User: What is the target?

Expert: It is 30S ribosomal protein S9 from Candidatus Tremblaya phenacola, a component of the small ribosomal subunit.

User: The target sequence is: MDIWYYGTGRRKRSTARVFIRESVKNVMLVNGILLNTYFTNHKHIDMLHQLIHQLDTKRSFLLKATVKGGGKCGQIASIRLGLSRALVKISSSFKQPLAKQGFLTRDPREVERKKCGLHKARKQKQFSKR

The starting nanobody is: EVQLVESGGGLVQPGGSLRLSCAASGRTSSINYMAWFRQAPGQEREFVAGIRVDSGTTLYADSVRGRFTNSRDNSKNTLYLQMNSLRAEDTAVYYCAASVWESSTSNLRKVYYDYWGQGTLVTVSS

This is the structural model for those sequences.
């Protein structure tokens, strides 16, 4: 039986509804299309992937987000909040890492102080398993 | 939980060849993409070659195209990098990387790579 976990997020004019279920492979969809197709900024894509990776879970997820309103930066923040809220419903062990990074608060301006508009050709970042 | 172990690095003269190996273990059936990156001292890590596991489609950085060949043995979950016509500028630590995310993209340098090996040193010196 597939159980869906639901979370919402809002940031400025952006609203996100995020549904998560366990899956055999990790897939993230935004408005019906793959994350890599919906967003072109590598910082935005990496931020959402790392949110899942940092949980260091053996489980894989199908994550579906529906966003509307706002620009891409606001949409990313709303998805992140909705995603974090849905993940906590899956396991209480996810709460501490997400809260520590401020991903469970509605107004995390300090977390987003990095330049959202920096769109460059940065090389792919290396991330280690902790 | 994927583990990647590189091997095959060493010292070689310009014009020589080396073959790197990356053995994957753990949840290997979830791997969708694998790649080689390299990092020279004082430089950022850069993409060298990637492969999409389900199709065998490969992508190479321009600096290595025609000299390096990326291939994978699916039965052994091992990624290989055959490096020919080596130059001093190829000196770097070479890292194997893998992604468990479905991306549906041909641009393998844009894939998010979750898992990384510890690296193997390649030195090209006269």
């Amino acid at each position: 039986m597939d159980i869906w976990y639901y979370g919402t997020g809002r940031r400025k004019r952006s609203t996100a509804r995020v549904f998560i279920r366990e899956s055999v492979k990790n897939v993230m969809l935004v408005n019906g299309i793959l994350l890599n197709t919906y967003f072109t900024n590598h910082k935005h894509i990496d931020m959402l992937h790392q949110l899942i990776h940092q949980l260091d879970t053996k489980r894989s997820f199908l994550l579906k987000a529906t966003v509307k309103g706002g620009g891409k930066c606001g949409q990313i923040a709303s998805i992140r909040l909705g995603l974090s809220r849905a993940l906590v419903k899956i396991s209480s062990s996810f709460k501490q890492p997400l809260a520590k990074q401020g991903f469970l608060t509605r107004d995390p301006r300090e977390v987003e102080r990095k330049k959202c508009g920096l769109h460059k050709a940065r090389k792919q970042k290396q991330f280690s398993k902790r | 939980e994927v583990q990647l172990v590189e091997s095959g690095g060493g010292l070689v003269q310009p014009g020589g060849s080396l073959r790197l190996s990356c053995a994957a273990s753990g949840r290997t059936s979830s791997i969708n993409y694998m790649a080689w990156f390299r990092q020279a001292p004082g430089q950022e890590r850069e993409f060298v070659a990637g492969i999409r596991v389900d199709s065998g489609t490969t992508l190479y950085a321009d600096s290595v195209r025609g000299r390096f060949t990326n291939s994978r043995d699916n039965s052994k979950n091992t990624l290989y990098l055959q490096m020919n016509s080596l130059r001093a500028e190829d000196t770097a630590v070479y890292y194997c990387a893998a992604s468990v995310w479905e991306s549906s993209t041909s641009n393998l340098r844009k894939v998010y790579y979750d898992y990384w090996g510890q690296g193997t040193l390649v030195t090209v010196s006269s």

Where does it sit?

Expert: It lies across a target loop and strand, Lys25 to Met28, and a helical surface including His42, Asp46, His49 and His53. Its CDR3 loop makes most of the contacts, with CDR1 near the target's Lys25 and Ser60. Numbering is sequential along each chain, not by an antibody scheme.

Structures and binding changes here all come from computer prediction, with no laboratory measurement. Each trial mutates the incumbent, the best design so far, and is compared with it.

User: What do Y113N and Y115H do to affinity?

Expert: They reduce predicted affinity. In CDR3, Tyr113 has no steady target contact and Tyr115 only grazes the target's His53, yet the variant cannot be placed confidently. Those sparse contacts don't explain the loss. The starting design remains the incumbent.

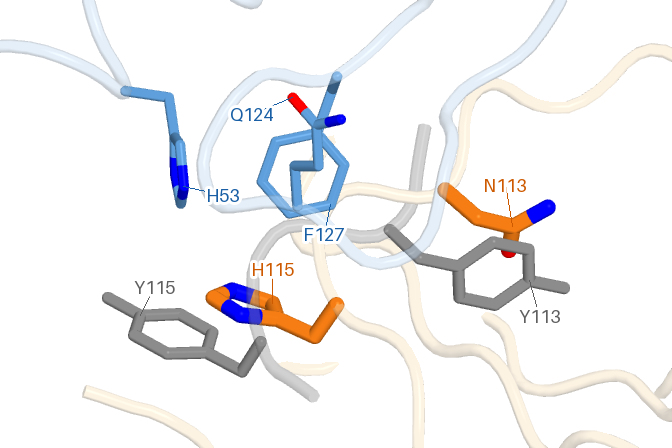
Y113N and Y115H with target His53, Gln124 and Phe127; in close-ups, old side chains are gray, new ones orange and target residues blue. Each close-up shows one of several predicted models, with close polar atoms joined by dashes; the text counts only contacts that most of the models share.

User: Explain whether V100T gains or loses affinity against the incumbent.

Expert: It gains predicted affinity and is carried forward. CDR3's Val100 just brushes the target's Asn26, whereas the similarly shaped threonine has a hydroxyl and hydrogen-bonds to it, a plausible source of the gain. The pose also shifts: the binder's Glu102 forms a salt bridge with target Lys25, and Tyr112 and Asp114 settle against target Gln50 and His53, while CDR1 gives up some contacts.

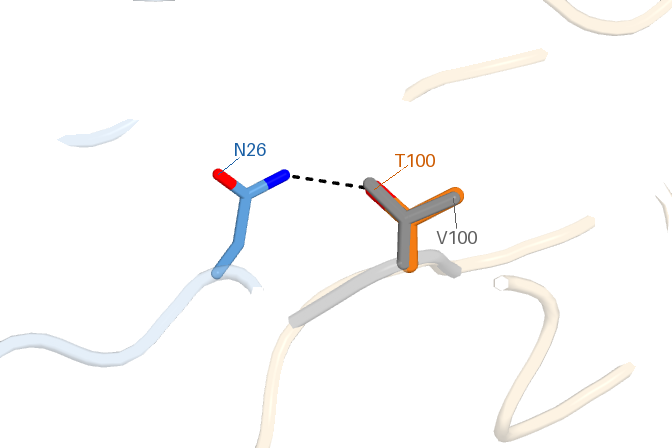
V100T beside target Asn26.

User: Should I expect W101Q, S104Y and Y115Q to boost binding?

Expert: No, expect a steep decline in modelled binding, with no reliable pose. In the incumbent's CDR3, Trp101 rests against target Asn26, Val27, Met28, His49, Ile52 and Leu63. Ser104 hydrogen-bonds to target Thr37, and Tyr115 meets target His53 and bonds to the Thr57 backbone. Glutamine seems a poor substitute for tryptophan on that largely nonpolar patch, but any of the three could contribute.

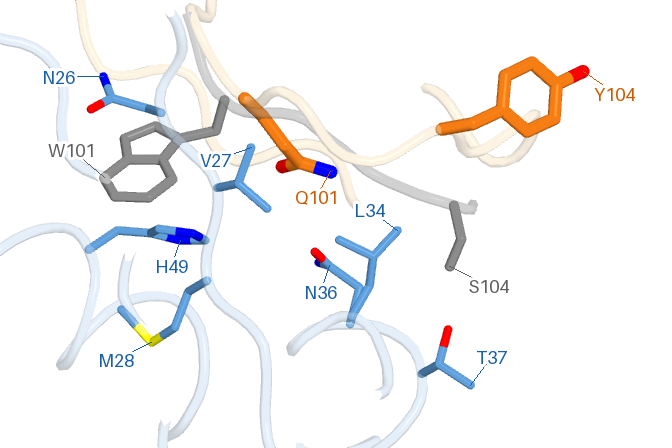
W101Q and S104Y laid onto the earlier pose, with target Asn26, Val27, Met28, Asn36, Thr37 and His49.

User: What do V53G and K110R do to affinity?

Expert: They leave predicted affinity about the same, so neither is kept. Position 53, in CDR2, makes no lasting contact with either side chain. CDR3's Lys110 has none in the incumbent, and arginine, also positive, only skims target Asn36 and His42.

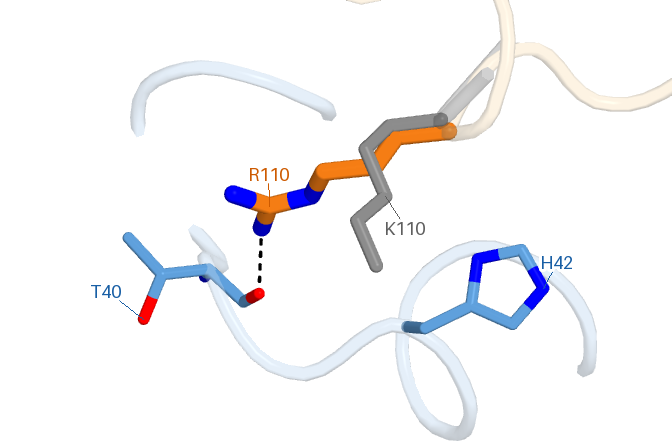
K110R with target Thr40 and His42.

User: Does the variant with T100V, W101Y and S104Y gain or lose affinity?

Expert: It loses a great deal of predicted affinity, and its placement is uncertain. It removes the hydroxyl that bonds to target Asn26, shrinks the ring on the Met28 patch, and puts a bulky residue where serine bonds to target Thr37. Reversing the helpful V100T probably accounts for part of this.

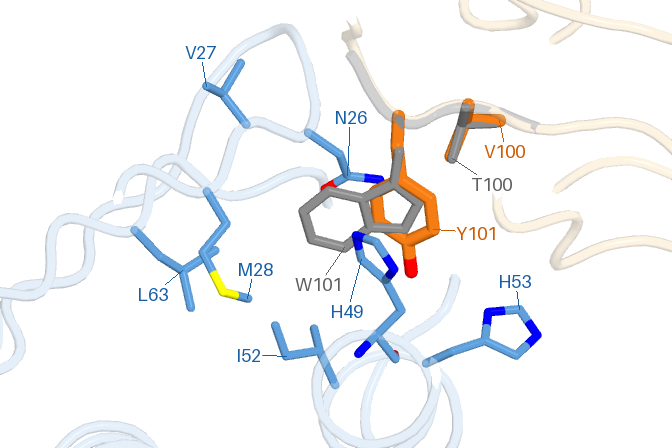
W101Y and T100V laid onto the earlier pose, with target Asn26, Met28, His49 and Ile52.

User: Should I expect a boost from S104T and Y112R?

Expert: No, a large decline is predicted, without a dependable pose. CDR3's Tyr112 lies against Asp46, His49 and Gln50 on the target helix. Arginine could in principle pair with Asp46, but may not replace the ring's broad contact. Threonine keeps a hydroxyl at 104, though its extra methyl cannot be cleared of blame.

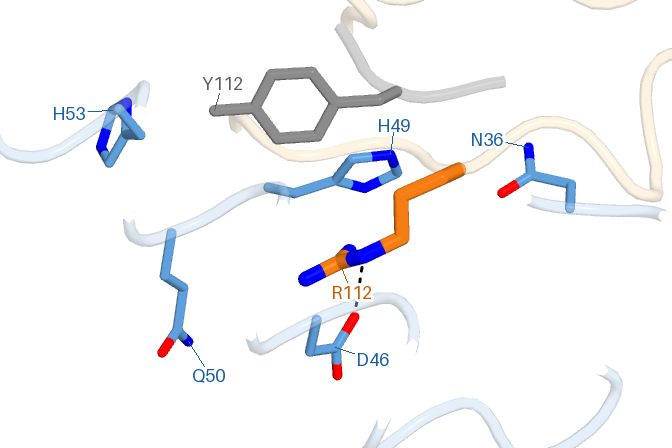
Y112R with target Asp46, His49, Gln50 and His53.

User: What happens to affinity with W101T, K110N and Y112Q?

Expert: Predicted affinity falls sharply, and no convincing pose emerges. The binder's Lys110 has no steady contact to lose, but Trp101 and Tyr112 both meet the target's His49 and its neighbours. Replacing both rings with smaller polar groups probably strips away much of the interface.

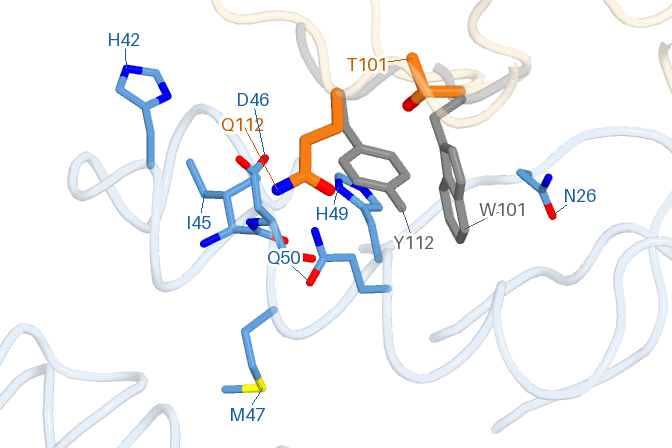
Y112Q and W101T laid onto the earlier pose, with target Asn26, Asp46, His49 and Gln50.

User: Explain whether R27E gains or loses affinity.

Expert: It loses heavily in predicted affinity, leaving the pose unresolved. Arg27, in CDR1, hydrogen-bonds to the target's Ser60, and glutamate is shorter and cannot donate that kind of bond. Simple repulsion is an unlikely explanation, since the target's nearby Lys58 and Arg59 are positive. The mutation is isolated, but one bond doesn't fully explain so large an effect.

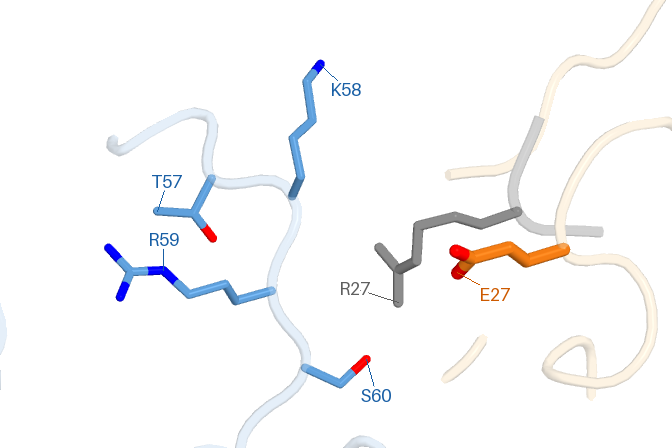
R27E with target Thr57, Lys58, Arg59 and Ser60.

User: Are Y112E and Y115W likely to boost binding?

Expert: No, expect much weaker modelled binding and no trustworthy pose. Glutamate replaces a ring with a negative charge beside target Asp46, which may repel it. Tryptophan at 115 also lacks the tyrosine hydroxyl and may disturb the contacts with target His53 and Thr57.

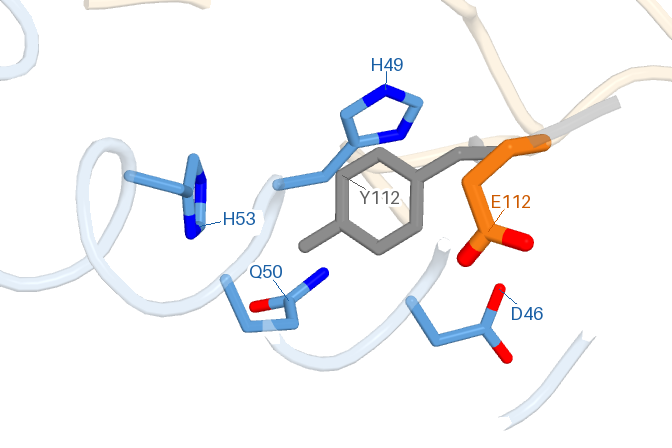
Y112E with target Asp46, His49, Gln50 and His53.

User: What do E102V and K110L do to affinity?

Expert: They raise predicted affinity, and both join the incumbent. Val102 gives up glutamate's salt bridge to target Lys25 but nestles against Lys25, Val27 and Leu34, keeping the backbone-to-backbone hydrogen bond with Asn26. Leu110 packs against target His42, where lysine has no steady contact. The binder's Ser104 also gains a bond to target Asn36. Nonpolar packing seems to outweigh the lost charge pair, though the credit cannot be divided.

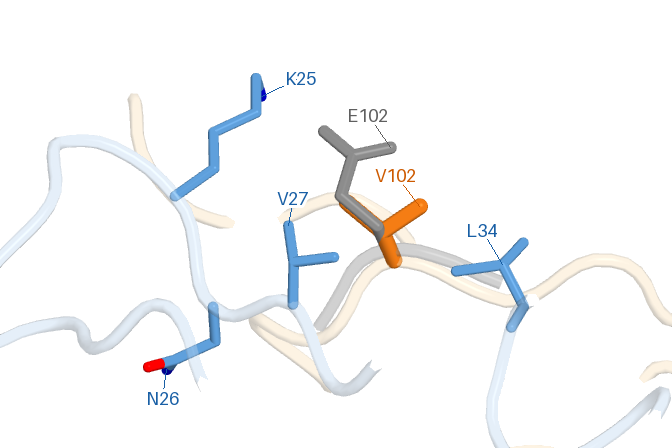
E102V with target Lys25, Asn26, Val27 and Leu34.

User: Do N32H, W101Y and D114E together gain or lose affinity?

Expert: They lose predicted affinity. Tyr101 still meets target Asn26, Met28 and His49, but misses Val27 and Ile52, which tryptophan reaches. CDR1's His32 and CDR3's Glu114 only graze target Lys25 and His53, respectively, where the old residues form hydrogen bonds. The pose shifts, and extra packing by Leu110 apparently fails to compensate.

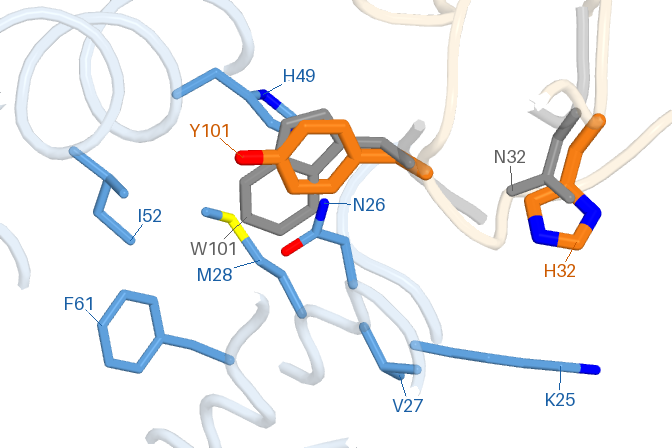
W101Y and N32H with target Lys25, Asn26, Val27, Met28, His49 and Ile52.

User: Should I expect V102S and Y112F to boost binding?

Expert: No, predicted binding drops steeply, with no credible pose. Serine offers little nonpolar surface to target Val27 and Leu34, while phenylalanine keeps the ring against the target helix but drops the hydroxyl. Either could matter, so this doesn't establish that the hydroxyl is essential.

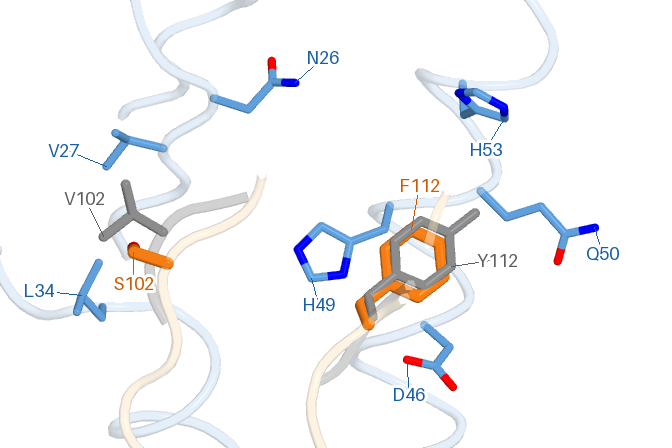
V102S and Y112F laid onto the earlier pose, with target Val27, Leu34, Asp46, His49 and Gln50.

User: What does R109G do to affinity?

Expert: It leaves predicted affinity essentially unchanged, and the incumbent stays. Neither residue at this CDR3 position holds a target contact. Elsewhere, the binder's Arg27 picks up target Thr57 and Lys58, while Trp101 loses target Met28.

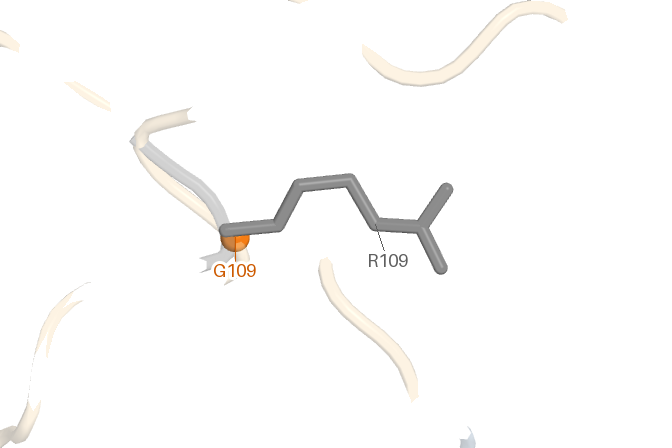
R109G, with no target residue close enough to draw.

User: Explain whether S103Y gains or loses affinity.

Expert: It loses predicted affinity. CDR3's Ser103 hydrogen-bonds to target Asn36, whereas tyrosine leans on Asn36 and His49 and bonds to His49. Meanwhile, Val102 loses target Leu34 and Tyr112 loses target Asp46. The larger ring may win its own contacts by displacing its neighbours.

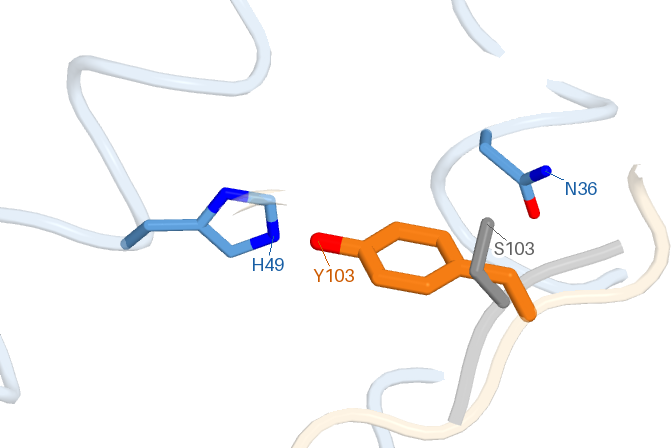
S103Y with target Asn36 and His49.

User: Should I expect stronger binding from T100R and D114E?

Expert: No, modelled binding is far weaker, and the pose is undetermined. Long, charged arginine may not fit where threonine bonds to target Asn26, and glutamate may unsettle Asp114's packing and backbone bond with target His53. An earlier variant with D114E retains a pose, which casts suspicion on Arg100 without isolating it.

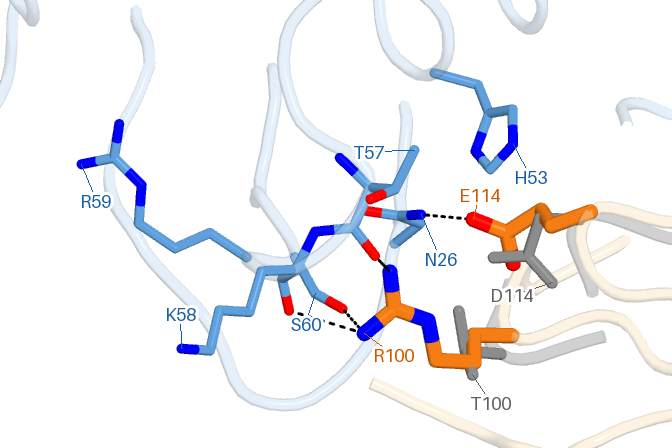
T100R and D114E with target Asn26, His53, Thr57 and Lys58.

User: What do W101Y, D114G and Y115R do to affinity?

Expert: They greatly reduce predicted affinity, leaving no secure placement. Besides shrinking the ring at 101, they replace two side chains resting on target His53, one with flexible glycine and one with charged arginine. Weakening both regions together may be more than the interface tolerates.

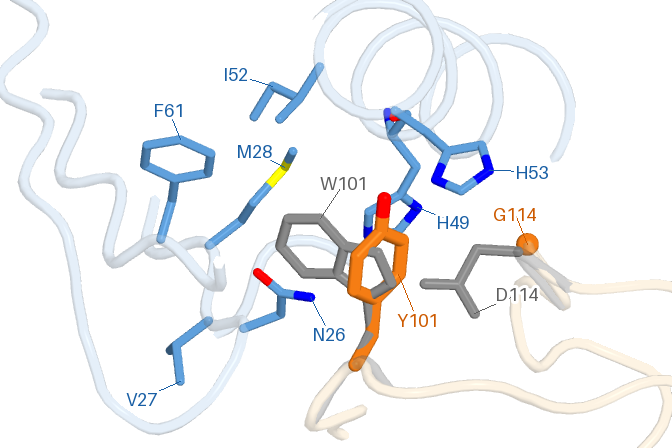
W101Y and D114G laid onto the earlier pose, with target Asn26, Met28, His49, Ile52 and His53.

User: Does combining N32L, R109G and V111L gain or lose affinity?

Expert: It gains predicted affinity, and all three are carried forward. Leu32 gives up the hydrogen bond to target Lys25, and CDR3 positions 109 and 111 have no steady contact before or after. The pose shifts, bringing the binder's framework Glu1 onto target Thr57 with a hydrogen bond. R109G alone is neutral, so the leucines or the combination may act indirectly, perhaps through loop shape.

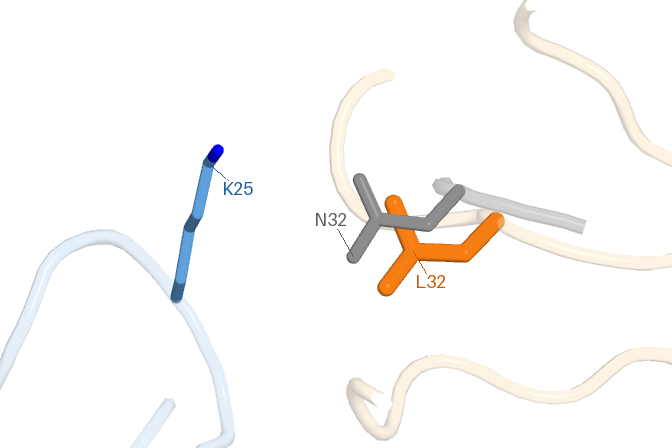
N32L with target Lys25.

User: Should I expect R52S and T57K to boost binding?

Expert: Yes, a boost is predicted, and both are kept. Neither CDR2 position has a steady target contact in either form. The pose shifts, and the binder's Ser103 and Ser104 lose hydrogen bonds to target Asn36 and Thr37, although Ser104 has a backbone bond to Asn36. The contacts don't explain this gain.

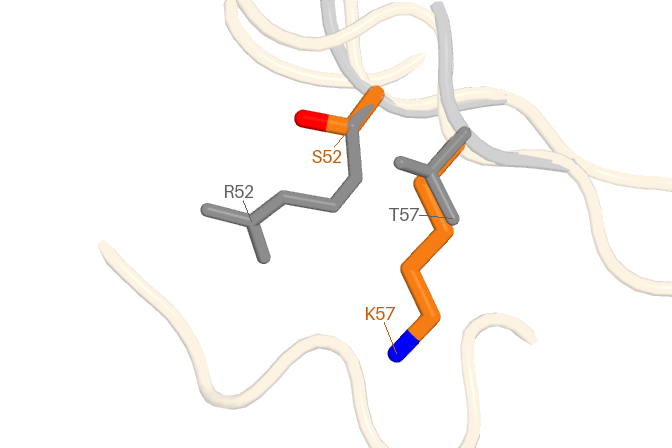
T57K and R52S, with the old binder laid onto the new pose and no target residue close enough to draw.

User: Which design is best overall?

Expert: It is the one carrying N32L, R52S, T57K, V100T, E102V, R109G, K110L and V111L. It is predicted to bind far better than the start, with a confidently modelled interface.

Its sequence is: EVQLVESGGGLVQPGGSLRLSCAASGRTSSILYMAWFRQAPGQEREFVAGISVDSGKTLYADSVRGRFTNSRDNSKNTLYLQMNSLRAEDTAVYYCAASTWVSSTSNLGLLYYDYWGQGTLVTVSS

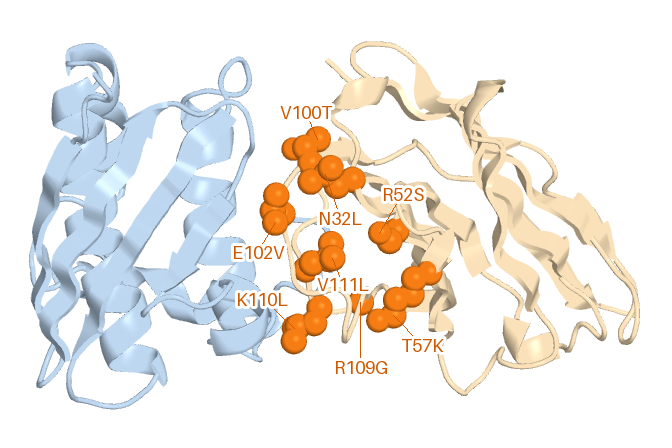
The whole final complex, with the target pale blue, the binder pale orange and side chains that differ from the start as orange spheres.

User: What does this target want from a binder?

Expert: The predictions favor an interface carried by CDR3. Along the target's loop and strand, they favor a small hydrogen-bonding threonine at 100 for Asn26, tryptophan at 101 spanning Val27, Met28, His49 and Ile52, and a compact nonpolar valine at 102, packed against Val27 and Leu34 with its backbone bonded to Asn26. On the helical side, they favor small serines at 103 and 104 near Asn36, leucine at 110 against His42, and tyrosine at 112 across Asp46, His49 and Gln50.

They disfavor bulk at binder position 103 and glutamate at 27, each tested alone. Every variant replacing Trp101, Ser104, Tyr112, Asp114 or Tyr115 also fares worse, though always alongside other mutations, so these are best preserved without assuming that each is indispensable.